Q: The target is a DUF2218 domain-containing protein from Bacteria, with this sequence: MTLLAAHARVATPTPERYVTRLCKHFAHKVEVERDEGHGRIAFPFGTCTLDAEPDTLVMRVEGDDAEAVSRLEDVVTRHLHGFVPAGESLAVTWTAA
The binder is an antibody Fv, and its starting chains are: VH: QVQLQQSGAELVRPGTSVKVSCKASGYDFTDHAIEWIKQRPGQGLEWIGVIYPYFDYANYNEKFRVKATLTADKSSSTAYMQLSSLTSDDSAVYFCARKRFEYWGQGTLVTVSA VL: DIVMTQAAPSVPVTPGESVSISCRSSKSVRDSYGHNSLFWFLQRPGQSPQVLIYRTSNRYSGVPDRFSGSGSGTAFTLRISRVEAEDVGVYYCMQSAQRPLTFGSGTRLEIK

Predicted structure:
């Protein structure tokens, strides 16, 4: 069966910081691969990849169905927002692939 | 000193439910998933499912999806497995184990007897 | 489901000799990270299972080096050299490459 996917492109001057923070946070809980500017997090309900591009954090999720993708979007977005410094905000909009 | 301590043996009647507990100590409970395994006397091992306390998420062997419900209480560092509509086929020893199977509970014998 | 087959239900052995226990999978047990996710467990009478080997050939901490695992494709072997009395029990293989996790039927090691 075909996996469902979504992605978000998040404008930020510090995309590598967020790749690092998200990957380190989850590394104790699930399998995480991390390379320079790239991360892959194997959640129980699907996969998230993170890529740091110039001034952009690219987040991609893949899951078996719409519920899995929605859960991935929620988990990743909530944790990303938790790492945003006080007085700042990041806009996150997920687009189906 | 990671330890998984399971609740004691249960003698129960058919058609009822039972809840087995698995209390974790010696590590951050939310850092590791808990697997549940069934072993009937003289028979092999069957995987029931896994619970991820951090995500409040459980995944089940389809064979057990209706039979078993896995939950976790983060405040007490305890995983639970509830078995419903008990029959003699549910008589077994049930183990909890931390993901990667390095640490196992001592097992809980459930006996379903008319 | 991936079926795990242990063709020998029991294997007798003389203490001090070596023995091999076989396990076959009905499909590849290679996980999404490229590792063969094949475990070996020992269950002694009246005890919980104890993990011996993960990823086909890696010993768990505290497991004697006389236990070794090998295999490729769908065929896997646990070798026990210089068998001791404490090695008596039932040996299970298990795959964790895809859900549901599945165990072999077990091979009982018996001292002659």
């Amino acid at each position: 069966m075909t996996l469902l996917a979504a992605h978000a492109r998040v404008a930020t001057p510090t995309p590598e910081r967020y790749v690092t923070r998200l990957c380190k946070h989850f590394a104790h809980k699930v399998e995480v691969e991390r390379d320079e500017g790239h991360g892959r997090i194997a959640f129980p309900f699907g996969t998230c990849t993170l890529d740091a591009e110039p001034d952009t954090l690219v987040m991609r999720v893949e899951g078996d169905d719409a519920e899995a993708v929605s859960r991935l979007e929620d988990v990743v977005t909530r944790h990303l927002h938790g790492f945003v410094p006080a007085g700042e905000s990041l806009a996150v909009t997920w687009t189906a692939a | 000193q990671v330890q998984l301590q399971q609740s004691g043996a249960e003698l129960v009647r058919p058609g009822t439910s039972v809840k087995v507990s698995c209390k974790a100590s010696g590590y951050d409970f939310t850092d590791h998933a808990i697997e549940w395994i069934k072993q009937r006397p003289g028979q092999g091992l069957e995987w029931i499912g896994v619970i991820y306390p951090y995500f409040d998420y459980a995944n089940y062997n389809e064979k057990f999806r209706v039979k078993a419900t896995l939950t976790a209480d983060k405040s007490s560092s305890t995983a639970y497995m509830q078995l419903s509509s008990l029959t003699s086929d549910d008589s077994a020893v049930y183990f909890c184990a931390r993901k990667r199977f390095e640490y196992w509970g001592q097992g809980t014998l459930v006996t379903v007897s008319a | 489901d991936i079926v795990m087959t242990q063709a020998a239900p029991s294997v007798p052995v003389t203490p001090g000799e070596s023995v091999s226990i076989s396990c076959r999978s009905s499909k590849s047990v290679r996980d999404s990270y490229g590792h063969n996710s094949l475990f070996w467990f020992l269950q002694r009478p009246g005890q919980s299972p104890q993990v011996l080997i993960y990823r086909t050939s890696n010993r768990y901490s505290g497991v004697p080096d006389r236990f070794s695992g090998s295999g490729s494709g769908t065929a896997f072997t646990l070798r026990i050299s210089r068998v001791e009395a404490e090695d008596v029990g039932v040996y299970y293989c298990m795959q964790s490459a895809q859900r549901p996790l599945t165990f072999g039927s077990g091979t009982r090691l018996e001292i002659k």
Where do the two meet?

A: On a patch of the target that mixes greasy and charged residues. Strands and loops supply V30, E31, V32, E33, R40, I41, A42, F43, P44 and F45, with T47, C48 and T49 close by. Helices add H25, F26, A27, H28, K29, R71, V75 and H79. In the starting model, VH covers one side with D31, Y52, Y54, F55 and Y57, while VL Y33 reaches E31, E33 and R40. Binder residues are counted straight along each chain. Structures and binding effects alike are computed, not measured: each verdict reflects how a structure prediction model rated the interface.

Q: Take VH Y57 first, in CDR-H2. In the first trial, would the binder bind better or worse after Y to P at position 100 minus 43, that is, position 57?

A: Worse, apparently, and by a wide margin in the prediction. Y57 lies against the target's P44, F45 and R71. The model finds no reliable placement for P57, so its contacts can't be read. A likely reason is that proline gives up the aromatic ring and stiffens the loop. The starting design remains the best design so far.

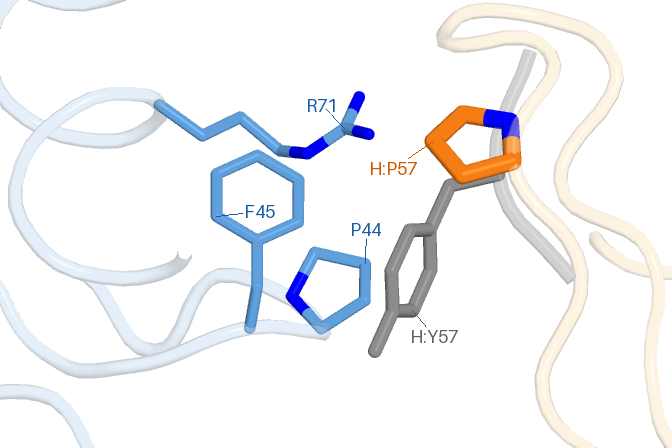
VH Y57P laid onto the earlier design's pose, with the old side chain in gray, the new one in orange and target residues P44, F45 and R71 in blue. Throughout, dashed lines are the polar contacts of just the one model drawn; a bond that most other predictions lack is treated as absent in the text.

Q: The next trial moves to CDR-L3 of VL. Does the binder bind the target better with R to A at position 99?

A: No, about the same, by prediction. R99 has only marginal contact with the target's P44, and A99 has no lasting contact at all. Removing a long charged side chain probably costs little where it was doing little. The variant's model also shows VH R100 forming a salt bridge with the target's E31, but that brings no overall gain. The mutation is not carried forward.

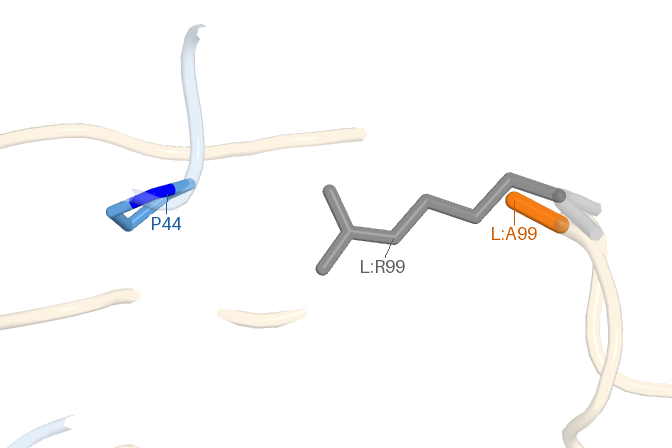
VL R99A beside target residue P44.

Q: What's the binding verdict on Y to W at position 33 of VL, in CDR-L1?

A: Indifferent: no real change is predicted. Y33 rests against the target's E31 and E33 and hydrogen-bonds to R40. W33 spreads over E31, V32, E33, R40 and A42 and hydrogen-bonds to E31, but loses the bond to R40. The larger ring's extra contact may simply offset that loss. Y33 stays in the best design so far.

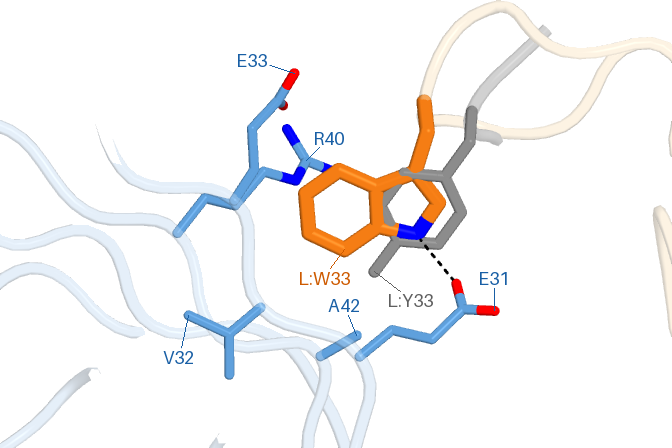
VL Y33W among target residues E31, V32, E33, R40 and A42.

Q: Back to CDR-H2. Predict the outcome of Y to W at position 54 of VH on complex formation with the target.

A: Complex formation is predicted to be strongly disfavoured. Y54 hydrogen-bonds to the target's H25 and H79 and lies against K29 and H79. With W54, the model can't settle on a dependable arrangement. Tryptophan keeps an aromatic ring but is bulkier and has no hydroxyl, which may be why it can't stand in for tyrosine. Y54 is kept.

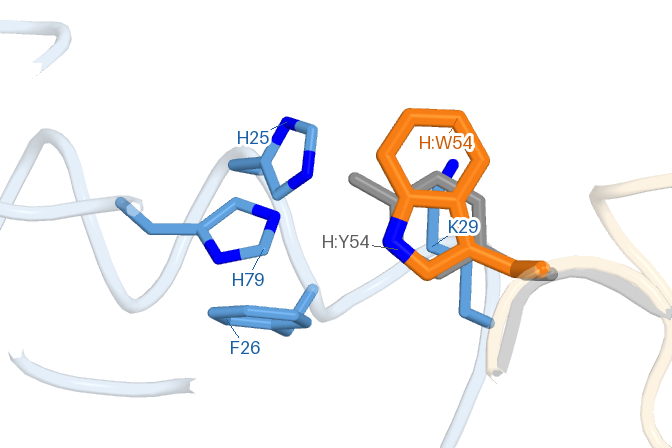
VH Y54W near target residues H25, F26, K29 and H79.

Q: Would it be possible for you to tell me how binding shifts, if at all, with the F to L variant at position 55 of VH?

A: It shifts downward, and the predicted drop is large. F55 sits among the target's F26, V30, F43, P44 and F45, the greasiest part of the site. L55 has no trustworthy modelled position. Leucine is also greasy, so the loss probably reflects the missing flat aromatic ring. F55 stays.

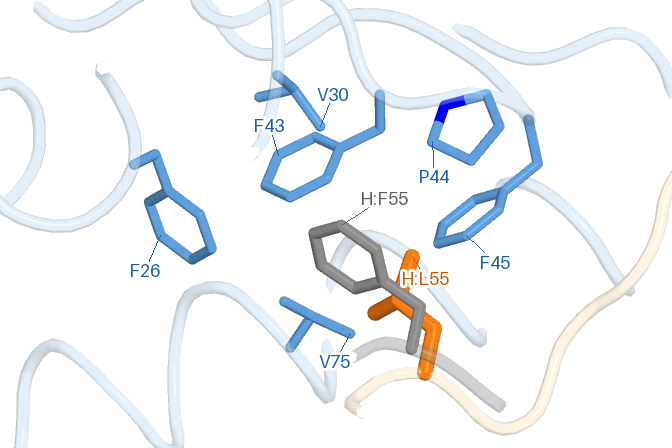
VH F55L with target residues F26, V30, F43, P44, F45 and V75.

Q: Is Y to E at position 52 of VH harmful or helpful?

A: Harmful, apparently, and the predicted loss is large. Y52 lies against the target's P44. E52 leaves the model without a credible interface to inspect. The plausible explanation is that a charged, non-aromatic side chain is a poor partner for a proline. Y52 remains in the best design so far.

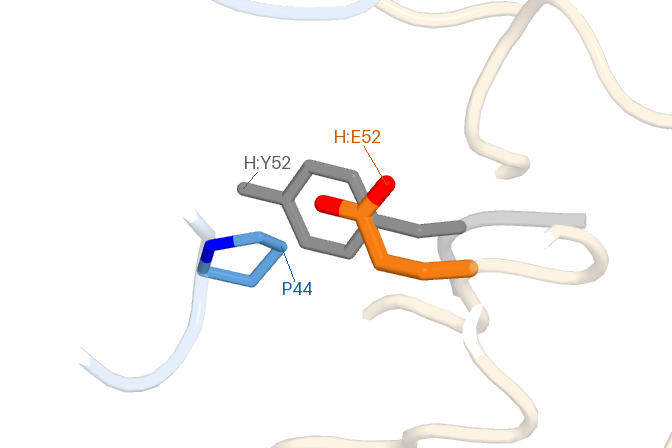
VH Y52E beside target residue P44.

Q: Position 54 of VH again, with something much smaller. Would the binder bind better or worse after Y to T?

A: Much worse, according to the prediction. The tyrosine's contacts are the ones already described: hydrogen bonds to the target's H25 and H79, and a ring against K29 and H79. T54 gets no confident placement. Threonine does have a hydroxyl, but on a short side chain without a ring, so it probably can't fill the same space. The best design so far is unchanged.

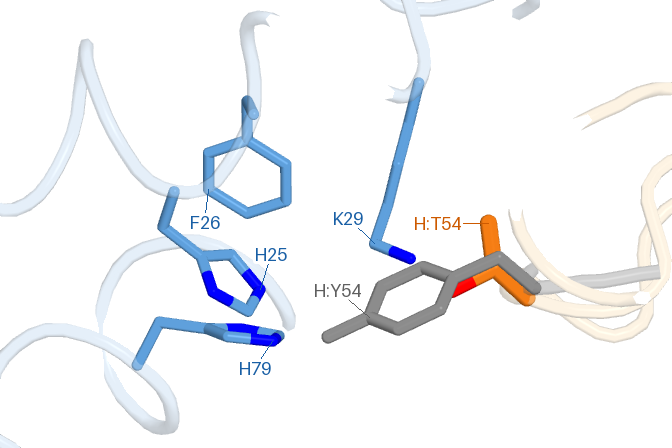
VH Y54T near target residues H25, F26, K29 and H79.

Q: And a subtler change at position 55 of VH: does the binder bind the target better with F to Y?

A: No, far worse, by prediction. F55 touches the target's F26, V30, F43, P44 and F45, whereas Y55 has no pose worth reading. The two side chains differ only by a hydroxyl, so the likely problem is placing that polar group in greasy surroundings. Phenylalanine is retained.

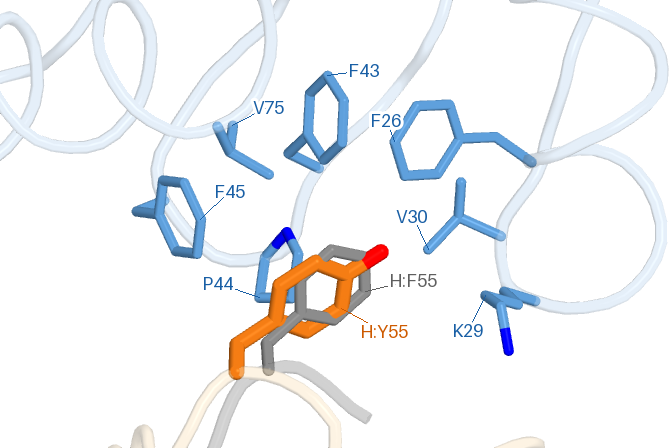
VH F55Y with target residues F26, K29, V30, F43, P44, F45 and V75.

Q: What's the binding verdict on Y to H at position 57 of VH, where proline was tried earlier?

A: Favorable: stronger binding is predicted. H57 keeps the contact with the target's P44 and F45 and hydrogen-bonds to R71, which Y57 only lay against. Histidine is a smaller, polar aromatic ring, so it can plausibly serve both roles. Nearby, Y52 now also touches V30, the backbone of F55 hydrogen-bonds to R71, and the side chain of N59 hydrogen-bonds to the backbone of P44. H57 is carried forward in the new best design so far.

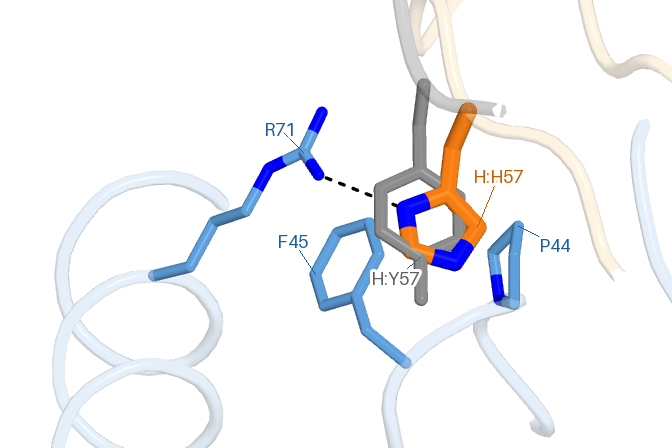
VH Y57H with target residues P44, F45 and R71.

Q: With H57 in place, predict the outcome of Y to F at position 33 of VL on complex formation with the target.

A: Complex formation is predicted to be favoured. Y33 touches E31 and E33 and hydrogen-bonds to R40 and to the backbone of E31. F33 gives up the side-chain hydrogen bonds but lies against E31, V32, E33, R40 and A42. Broader contact by a less polar ring may be the better bargain, though W33 touched the same five residues without a gain, so contacts alone don't settle it. F33 joins H57 in the best design so far.

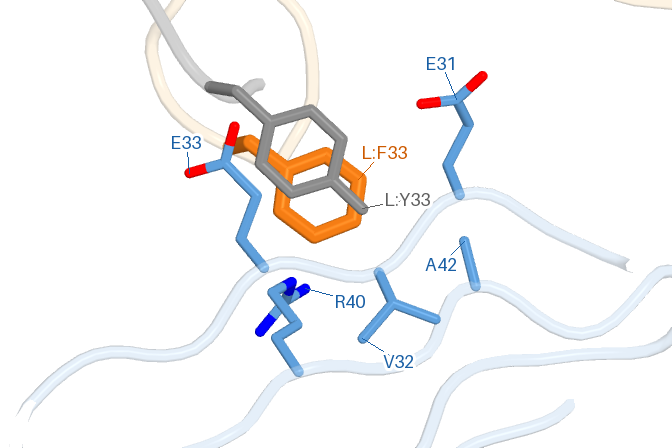
VL Y33F among target residues E31, V32, E33, R40 and A42.

Q: Would it be possible for you to tell me how binding shifts, if at all, with Y to L at position 54 of VH?

A: It shifts downward, again by a large predicted amount. Y54 still bonds to the target's H25 and H79 and rests on K29 and H79, and L54 yields no dependable pose. Leucine can neither hydrogen-bond through its side chain nor offer an aromatic ring, which fits the loss. Y54 stays.

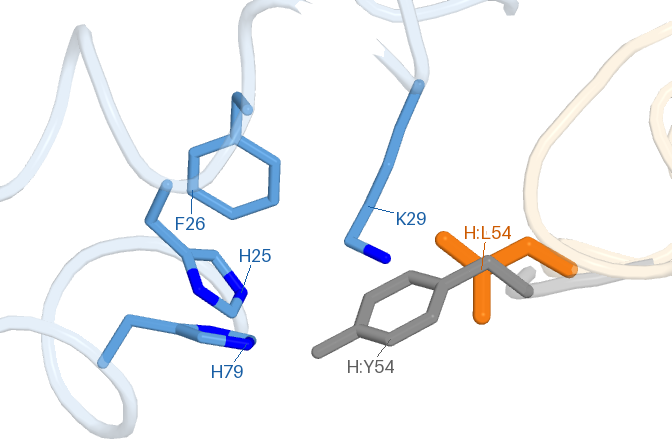
VH Y54L near target residues H25, F26, K29 and H79.

Q: F to Y at position 55 of VH failed in the starting design. Now that H57 and VL F33 are present, is it harmful or helpful?

A: Harmful, apparently, and just as clearly: the predicted loss is large. F55 has its earlier greasy neighbours, F26, V30, F43, P44 and F45, plus a backbone hydrogen bond to the target's R71. Y55 again has no reliable placement. The added hydroxyl remains the likeliest culprit, and the two carried mutations don't rescue it. F55 is kept.

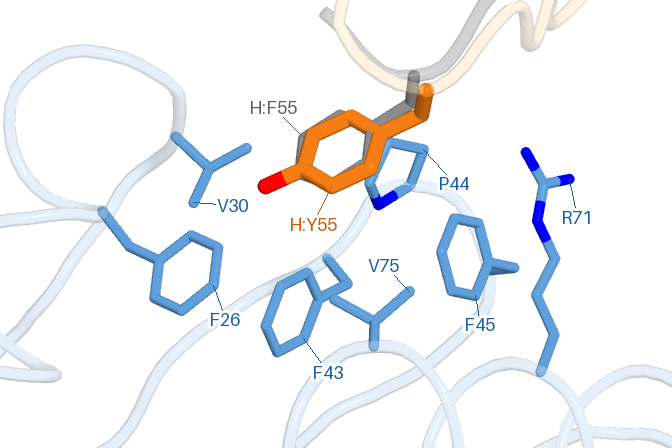
VH F55Y with target residues F26, V30, F43, P44, F45, R71 and V75.

Q: Next is the edge of CDR-H2. Would the binder bind better or worse after N to M at position 59 of VH?

A: Worse, by prediction, though not drastically. In the model used for comparison, N59 has only slight contact with the target's P44, while M59 lies firmly against it. More contact therefore doesn't mean better binding here. One possible reason is the loss of asparagine's polar group, which hydrogen-bonds to the backbone of P44 in some models of the design. N59 stays.

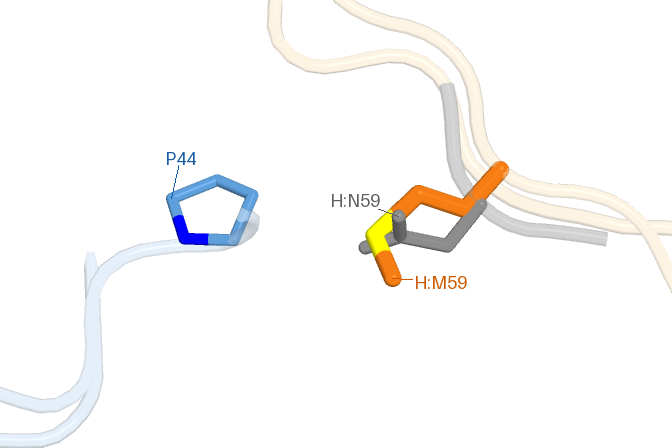
VH N59M beside target residue P44.

Q: In CDR-L1, does the binder bind the target better with S to W at position 32 of VL?

A: Yes, better, the model predicts. S32 only grazes the target's R40. W32 covers R40, I41, A42, T47 and T49. A large aromatic side chain probably gains by burying surface that a small serine can't reach. W32 is carried forward, alongside VH H57 and VL F33.

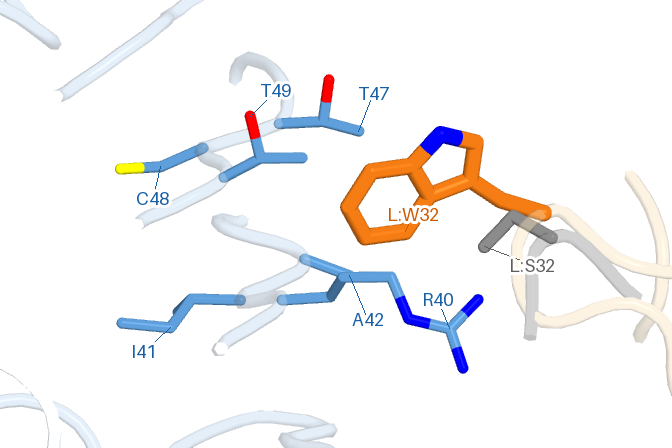
VL S32W with target residues R40, I41, A42, T47, C48 and T49.

Q: Its neighbour is now F33. What's the binding verdict on F to T at position 33 of VL?

A: Unfavorable: much weaker binding is predicted. F33 lies against E31, V32, E33, R40 and A42, and its backbone hydrogen-bonds to R40. T33 keeps only a faint contact with E33. W32 shifts too, gaining E31 and E33 but losing I41, T47 and T49. Threonine is probably too small and polar to replace the ring. F33 remains.

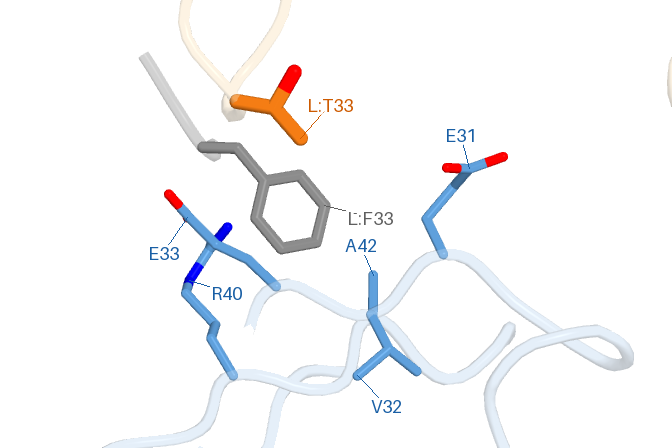
VL F33T among target residues E31, V32, E33, R40 and A42.

Q: Turning to CDR-H1, predict the outcome of D to I at position 31 of VH on complex formation with the target.

A: Complex formation is predicted to be strongly disfavoured. D31 forms a salt bridge with the target's K29, along with a backbone-to-backbone hydrogen bond. I31 loses both and sits against H28 instead. Elsewhere, the salt bridge from VH R100 to E31 and the contact of VL H35 with E33 disappear. The simplest inference is that an uncharged side chain can't pair with the lysine. D31 stays.

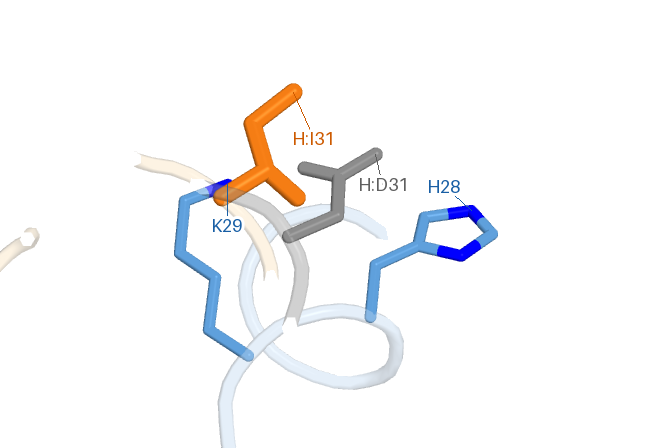
VH D31I near target residues H28 and K29.

Q: So which design comes out on top?

A: The one carrying VH Y57H, VL Y33F and VL S32W together, predicted to bind far better than the starting design. Its chains are: VH: QVQLQQSGAELVRPGTSVKVSCKASGYDFTDHAIEWIKQRPGQGLEWIGVIYPYFDHANYNEKFRVKATLTADKSSSTAYMQLSSLTSDDSAVYFCARKRFEYWGQGTLVTVSA VL: DIVMTQAAPSVPVTPGESVSISCRSSKSVRDWFGHNSLFWFLQRPGQSPQVLIYRTSNRYSGVPDRFSGSGSGTAFTLRISRVEAEDVGVYYCMQSAQRPLTFGSGTRLEIK

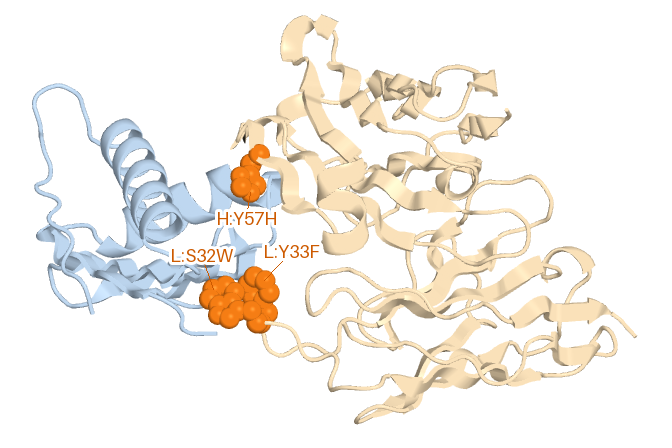
The whole final complex, with the target in pale blue, the binder in pale orange and the side chains that differ from the start as orange spheres.

Q: What does this target want from a binder, then?

A: The predictions favor an aromatic core in CDR-H2, with a specific ring at each position. At VH 55, phenylalanine suits the greasy pocket around F26, V30, F43, P44 and F45; leucine and tyrosine both fail there. At VH 54, tyrosine serves H25, K29 and H79, and tryptophan, threonine and leucine all fall far short. VH 57 favors histidine over tyrosine, near P44, F45 and R71, and rejects proline. At VH 52, keep the tyrosine by P44 and avoid glutamate, the only alternative tried.

Charge matters at VH 31, where aspartate faces K29 and isoleucine does badly. At VH 59, asparagine is preferred to methionine, despite methionine's greater contact with P44.

On VL, position 32 rewards a broad aromatic such as tryptophan over R40, I41, A42, T47 and T49. Position 33 favors phenylalanine; threonine is a poor choice, and tryptophan was no better than tyrosine when tried in the starting design. VL R99 looked dispensable there too, though it hydrogen-bonds to the backbone of P44 in the final model, so its role may have changed.

The general lesson is to match ring, size and polarity to each spot, and not to count on added contact alone. Whether any of these designs really binds remains unknown.